Biochemist: How does a nanobody grip helices where greasy side chains lie among charged and polar ones? Covering the first kind risks burying the second without a partner. The target is a DNA transposition protein from Chromobacterium.

Target sequence: MTVANIAPALPETMRLVAELIGLPRTLQLVQALGGTTLPISKNQSKAGQLRFAALVEVIGEDAAASLTHHFGGDILYVPRCSQALRLARNQQLLSDFDQLLDQGLGANEAVSVLAIRFQLSDRMVWRVLKTPSQDLH

Starting nanobody: QVQLQESGGGLVQPGGSLRLSCAASGDVSRINSMGWYRQSPGKQRELVATINGNGRARHVYSVKGRFTISRENAKNAWYLQMNSLKPEDTGVYYCHARYLFFSASWGQGTQVTVSS

A model of the two together, with the target as the first chain:
């Protein structure tokens, strides 16, 4: 089991977002919108309502409302955060591997299951298991 | 939060077919991927297939070529088409939603029984 904290791998603005809406929803935001700017409107113009609805589709209504309350009237840059996303994927994969072994699977069988679950190659899964540091790939 | 409900299970002869459905309600827009799992008598729950947000499907070796996972976005529904069923496919089938990499919800399960 790793003890790595994904939040330090996030840029400062995304750490603030994680404090407002939680880390899982922040990771969904950066996965969907990374490398883009996100105008956060205070008003109820038709364009603003469409942008809010699109944000709700990514992170849910409660989280979208929290971002609107905090950042209303601003433009939020959403960084790609590839390193943080990779770290989060790898930490969950390691946790899932341990659970599969506890359930009685052999290591090769568990790797095959994780490759399917995480949509990775078997080689990549083995690479993560053998080198569970931050992975730039 | 999201709620999941499976349907379409039943009794079928070897070589037959079934189509399982998983209907999602609640916070469905956050579902990043869906999986089908099964639990055979006396065994632990095991992965059968996954489909991610872009529609890419993967299947475990034992069902590859016989089972097909798919989704219908307009209905917030996922399916498992099961063909050429074998007695060893018998079990309770569950759908499982993930938010990105994290477990979000399990369905209640639907029984599939393959016997002559």
């Amino acid at each position: 089991m790793t003890v790595a904290n994904i939040a330090p791998a996030l840029p400062e603005t995304m750490r603030l977002v994680a404090e407002l809406i939680g880390l899982p929803r922040t990771l969904q935001l950066v996965q969907a919108l990374g490398g883009t700017t996100l105008p956060i409107s205070k008003n109820q113009s038709k364009a603003g309502q469409l942008r809010f609805a699109a944000l709700v589709e990514v992170i849910g209504e409660d989280a979208a409302a929290s971002l609107t309350h905090h950042f209303g009237g601003d433009i939020l840059y959403v960084p790609r955060c590839s390193q943080a996303l990779r770290l989060a994927r790898n930490q969950q994969l390691l946790s899932d591997f341990d659970q599969l072994l506890d359930q009685g699977l052999g290591a090769n069988e568990a790797v095959s299951v994780l490759a399917i679950r995480f949509q990775l190659s078997d080689r990549m899964v083995w690479r993560v298991l053998k080198t569970p540091s931050q992975d730039l790939h | 939060q999201v709620q999941l409900q499976e349907s379409g299970g039943g009794l079928v002869q070897p070589g037959g077919s079934l189509r399982l459905s998983c209907a999602a309600s609640g916070d469905v827009s956050r579902i990043n991927s869906m999986g089908w799992y099964r639990q055979s008598p006396g065994k632990q729950r095991e992965l059968v297939a996954t489909i991610n947000g872009n529609g890419r499907a993967r299947h475990v070796y034992s069902v590859k070529g016989r089972f097909t996972i798919s989704r219908e976005n307009a209905k917030n529904a996922w399916y498992l088409q099961m063909n050429s069923l074998k007695p060893e496919d018998t079990g309770v089938y569950y759908c499982h939603a993930r938010y990105l990499f994290f477990s979000a919800s399990w369905g209640q399960g639907t029984q599939v029984t393959v016997s002559s």

Structural biologist: Every structure and binding outcome here is a computed prediction, not a measurement. Numbering is sequential along each chain, with no antibody scheme.

Biochemist: Does S29F, in CDR1, push affinity up or down?

Structural biologist: Far down, by prediction. The serine hydrogen-bonds to the backbone of target E57. With phenylalanine, no reliable binding arrangement emerges, so contacts cannot explain the drop.

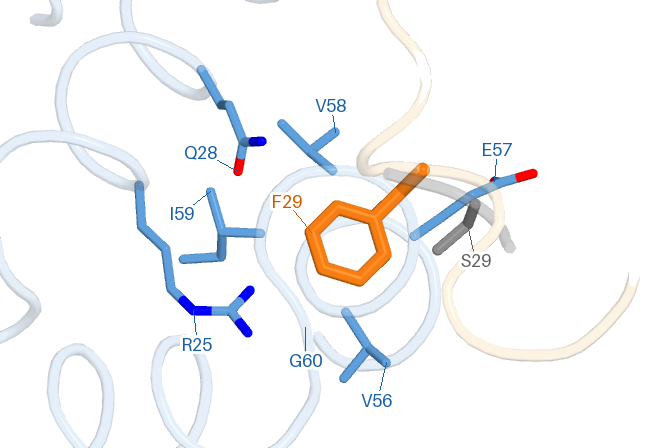
S29F beside target R25, E57 and I59, with the old side chain gray, the new one orange and target residues blue. In every panel, a dashed line is a polar contact in that particular model; the discussion ignores those that don't recur across predictions.

Biochemist: Does Y99Q/L100Y, in CDR3, outperform the starting design?

Structural biologist: No, it is predicted to underperform badly. Originally Y99 rests against target Q28, and L100 against target L27, Q28 and Q31. The variant's placement is too uncertain to interpret.

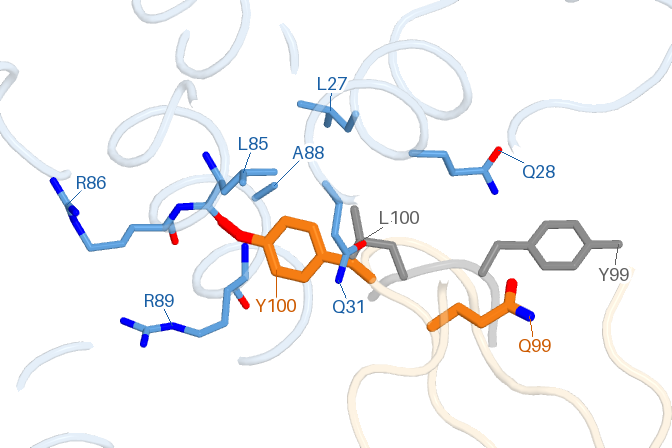
Y99Q/L100Y near target L27, Q28 and Q31.

Biochemist: Which binds more tightly, A57T/R98W/A104G or the starting design?

Structural biologist: The variant is predicted to, and becomes the best design so far. In CDR3, R98 forms a salt bridge with target D96 but sits near the target's positive R117. Tryptophan hydrogen-bonds to D96 and lies against target Q92, R117 and F118, plausibly relieving repulsion while burying more surface. T57 in CDR2 only grazes target I116, and position 104 makes no lasting contact. The binder also shifts, and no single mutation can take the credit.

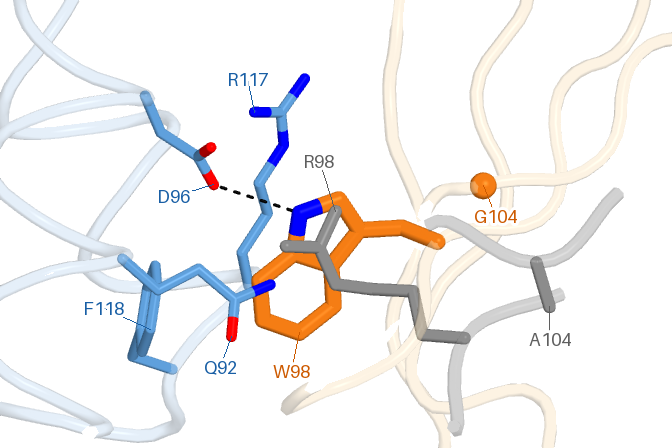
R98W and A104G, with target Q92, D96, R117 and F118.

Biochemist: Building on that, will the target be bound less tightly after L100I?

Structural biologist: Yes, less tightly, the prediction says. Both isomers touch target F118, so the contacts leave this unexplained. Branching nearer the backbone may suit the loop poorly.

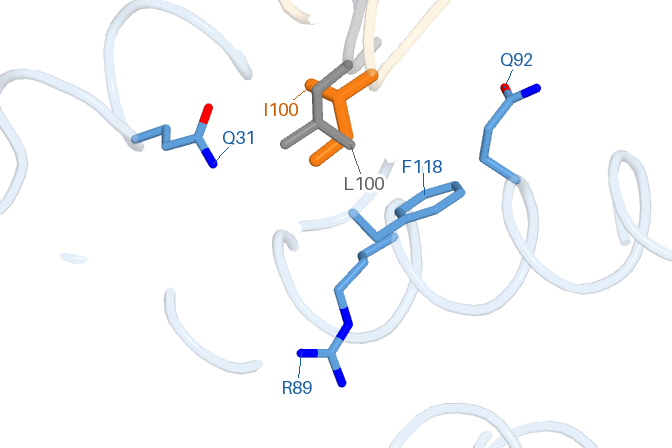
L100I near target Q31, Q92 and F118.

Biochemist: How do you rate R58L/F102L?

Structural biologist: Most likely beneficial to predicted binding, and both mutations are kept. In CDR2, leucine retains the arginine's contacts with target S112 and V113 and adds I116, so a nonpolar side chain may suit this largely greasy patch. In CDR3, L102 meets target P24, R25 and Q28 just as phenylalanine does. Either change could be responsible.

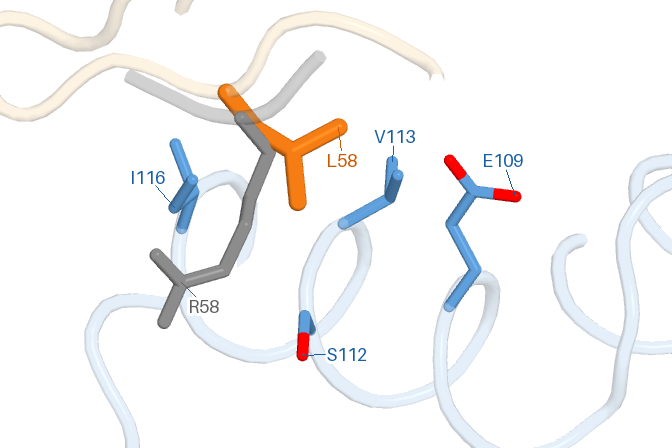
R58L beside target S112, V113 and I116.

Biochemist: Would F101V outcompete the best design so far?

Structural biologist: No, it is expected to lose. The CDR3 ring spans target L27, Q31, L85, A88 and R89, while its backbone hydrogen-bonds to target Q92. Valine reaches only L85 and A88, and binder W98 loses its bond to target D96. Being hydrophobic seems insufficient without the reach.

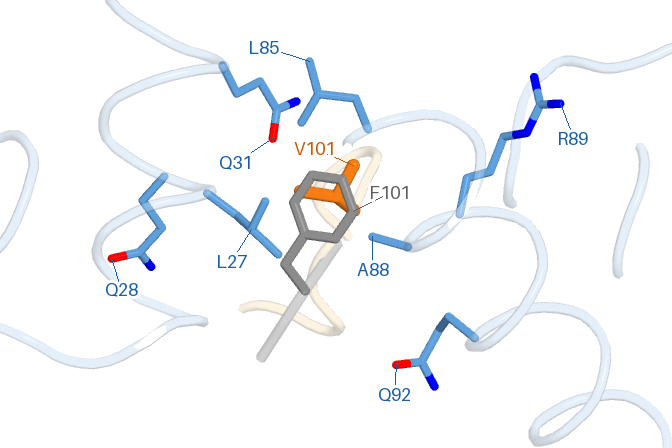
F101V among target L27, Q31, L85, A88 and R89.

Biochemist: In your opinion, does N52K/L100G move affinity up or down?

Structural biologist: Sharply down, as modelled. In CDR2, lysine touches target I116 and Q119 but lacks the asparagine's hydrogen bond to the I116 backbone. Glycine gives up the leucine's contact with target F118 and may loosen CDR3. The binder also moves on the target.

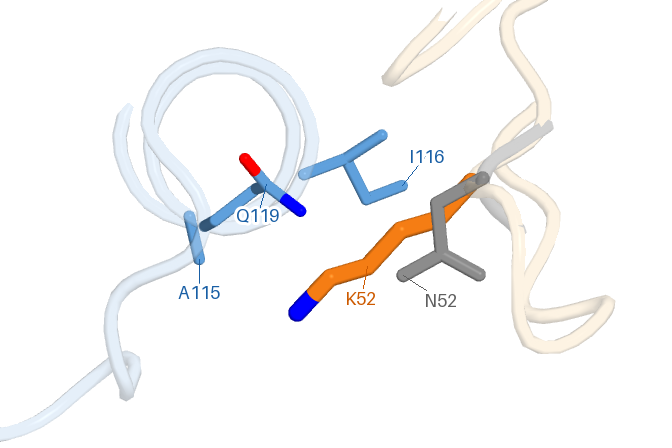
N52K near target A115, I116 and Q119, with the old binder overlaid on the new pose.

Biochemist: Does Y99E/F101L outperform the best design so far?

Structural biologist: No, its predicted binding is much weaker. Y99's backbone hydrogen-bonds to target Q92, which the glutamate merely brushes. L101 keeps target Q31 and A88 but loses L27, L85 and R89, again suggesting an underfilled site.

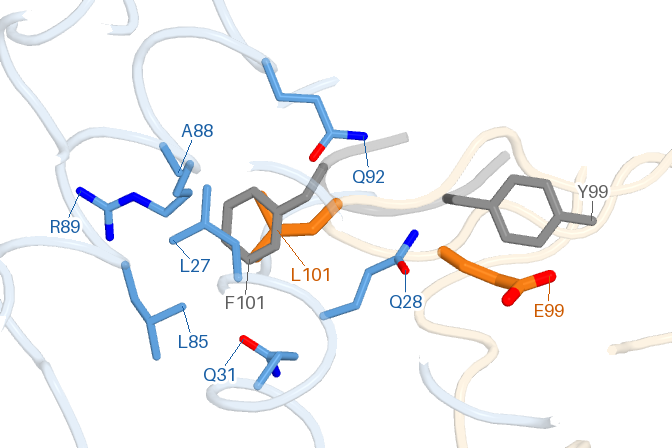
Y99E/F101L near target Q31, A88 and Q92.

Biochemist: Compare L100F/F101W/L102F with the best design so far: which binds more tightly?

Structural biologist: The best design so far, by prediction. Positions 100 and 102 keep their partners, while tryptophan adds target P24 and Q28 and a hydrogen bond to target Q31. The contacts don't account for the decline, though three enlarged neighbours might strain the loop.

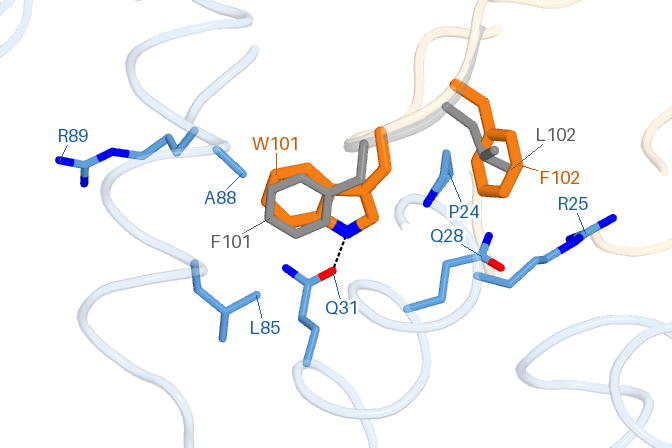
F101W and L102F among target P24, Q28, Q31 and L85.

Biochemist: Will R56V/W98M/F101H loosen the hold on the target?

Structural biologist: Yes, a far looser hold is expected. Position 56 in CDR2 touches target I116 either way. Methionine stays against target R117 and F118 but cannot donate tryptophan's hydrogen bond to D96. The smaller, more polar histidine retains only target L85 and R89.

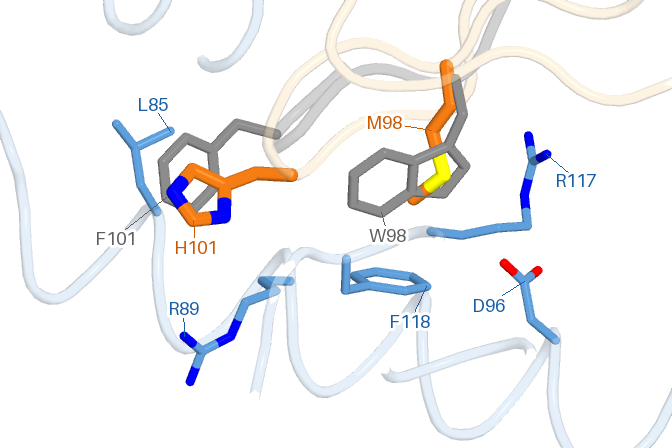
W98M and F101H near target L85, R89, D96 and R117, with the old binder overlaid on the new pose.

Biochemist: Rate D27V/S33Y, both in CDR1.

Structural biologist: Most likely very harmful to computed binding. Valine loses the aspartate's glancing contact with target V56 and G60, while tyrosine leans on target R117, which serine hardly reaches. Binder Y61 loses its backbone bond to target E109. None of this clearly explains so large a drop.

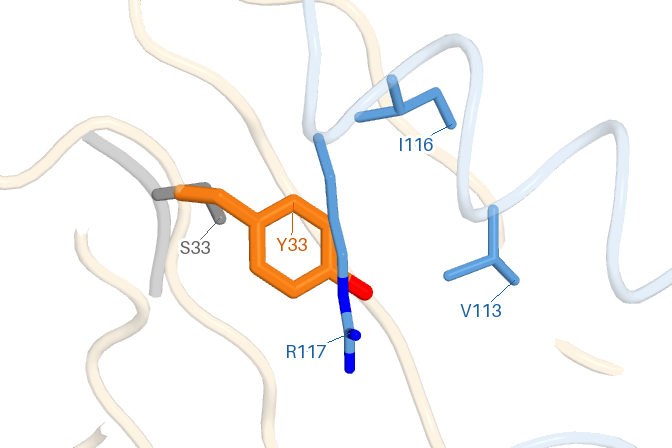
S33Y beside target V113, I116 and R117.

Biochemist: Would S33N/L58Y/F101N beat the best design so far in a contest for the target?

Structural biologist: No, it is predicted to lose heavily. The binder shifts, with new hydrogen bonds from N33 to the target's R117 backbone and from Y58 to target E109. But N101 touches only target R89 and F118, abandoning L27, L85 and A88. The polar gains apparently cannot repay the lost nonpolar packing.

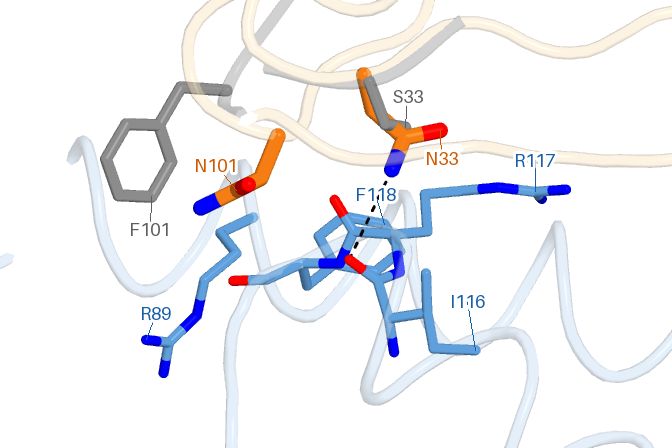
S33N and F101N near target R89, R117 and F118, with the old binder overlaid on the new pose.

Biochemist: Which way does R30S/W98Q/L102F push affinity?

Structural biologist: Down, in the prediction. Serine in CDR1 loses the arginine's hold on target E57 and V58. Glutamine still meets target R117 and F118 but misses the bond to D96. F102 trades contact with target R25 for a backbone bond to target Q92, while binder Y99 and F101 lose theirs.

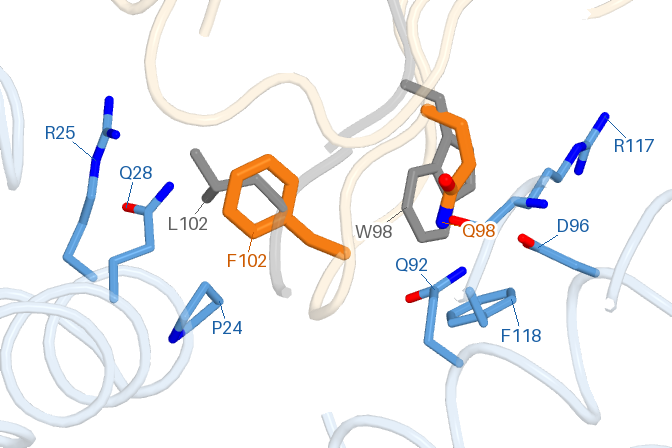
W98Q and L102F with target P24, Q92, D96 and R117.

Biochemist: Does R30S/L100F/F101E bind better than the best design so far?

Structural biologist: No, far worse, as computed. S30 has no stable contact, and position 100 moves from target F118 to Q31. Glutamate keeps only target L85 and R89, and placing a charge on that partly greasy surface is probably costly.

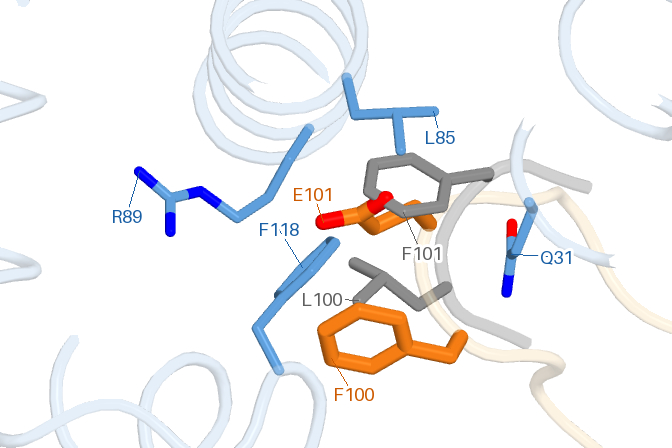
L100F and F101E near target Q31, L85, R89 and F118, with the old binder overlaid on the new pose.

Biochemist: Which holds the target more tightly, W98D/F101V or the best design so far?

Structural biologist: The latter, by a wide predicted margin. Aspartate gains a salt bridge with target R117 but loses target D96 and F118, and valine again reaches only target L85 and A88. Since F101V alone costs less, W98D probably adds harm despite the charge pairing.

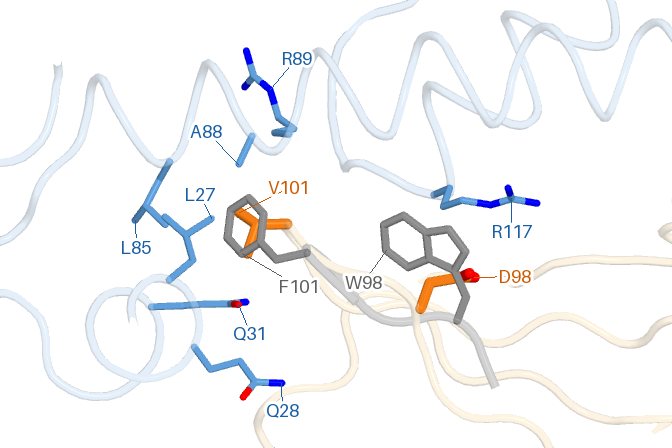
W98D/F101V with target L85, A88 and R117.

Biochemist: Will the target be bound less tightly after S29F, now made on the best design so far?

Structural biologist: No, more tightly, according to the prediction, so it is kept. Here the serine scarcely reaches target E57, whereas the ring settles against target R25, I59 and G60. Binder D27 also gains a hydrogen bond to the target's E61 backbone, despite their like charges. The same mutation fares very badly in the starting design, so the intervening mutations and shifted pose may have made room for it.

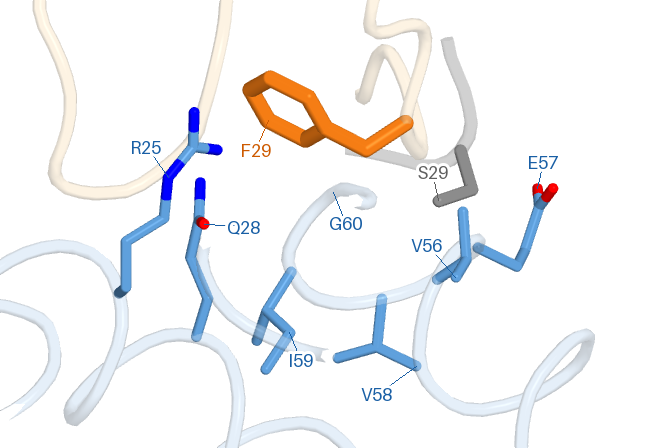
S29F beside target R25, I59 and G60, with the old binder overlaid on the new pose.

Biochemist: Which design is best overall?

Structural biologist: The one carrying S29F/A57T/R58L/R98W/F102L/A104G, predicted to bind far better than the start.

Final sequence: QVQLQESGGGLVQPGGSLRLSCAASGDVFRINSMGWYRQSPGKQRELVATINGNGRTLHVYSVKGRFTISRENAKNAWYLQMNSLKPEDTGVYYCHAWYLFLSGSWGQGTQVTVSS

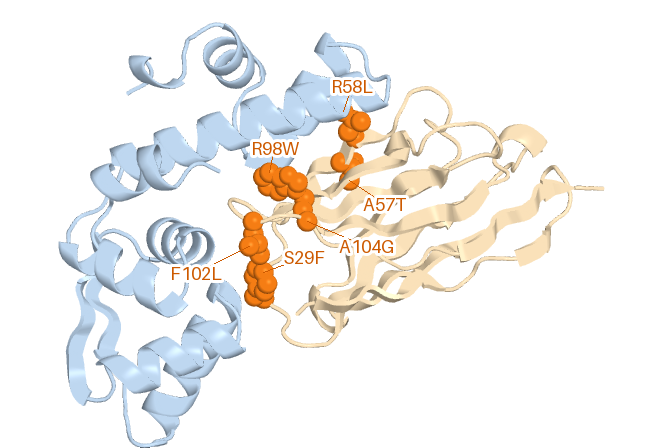
The final complex, with the target pale blue, the binder pale orange and side chains that differ from the start as orange spheres.

Biochemist: So what does this target want from a binder?

Structural biologist: The predictions favor a hydrophobic CDR3 of particular shape: phenylalanine at 101 spanning target L27, L85 and A88, leucine at 100 against target F118, and tryptophan at 98 covering target R117 while bonding to D96. They also favor leucines at 58 and 102, beside target V113 and P24 respectively, and asparagine at 52 bonding to the target's I116 backbone. The evidence for 52, 58, 98 and 102 comes only from combined mutations. Phenylalanine at 29 helps near target I59, but only with the other retained mutations present.

They argue against small or polar residues at 101, isoleucine or glycine at 100, and enlarging 100 through 102 together. Above all, they discourage giving up well-fitted nonpolar packing for an extra hydrogen bond or salt bridge.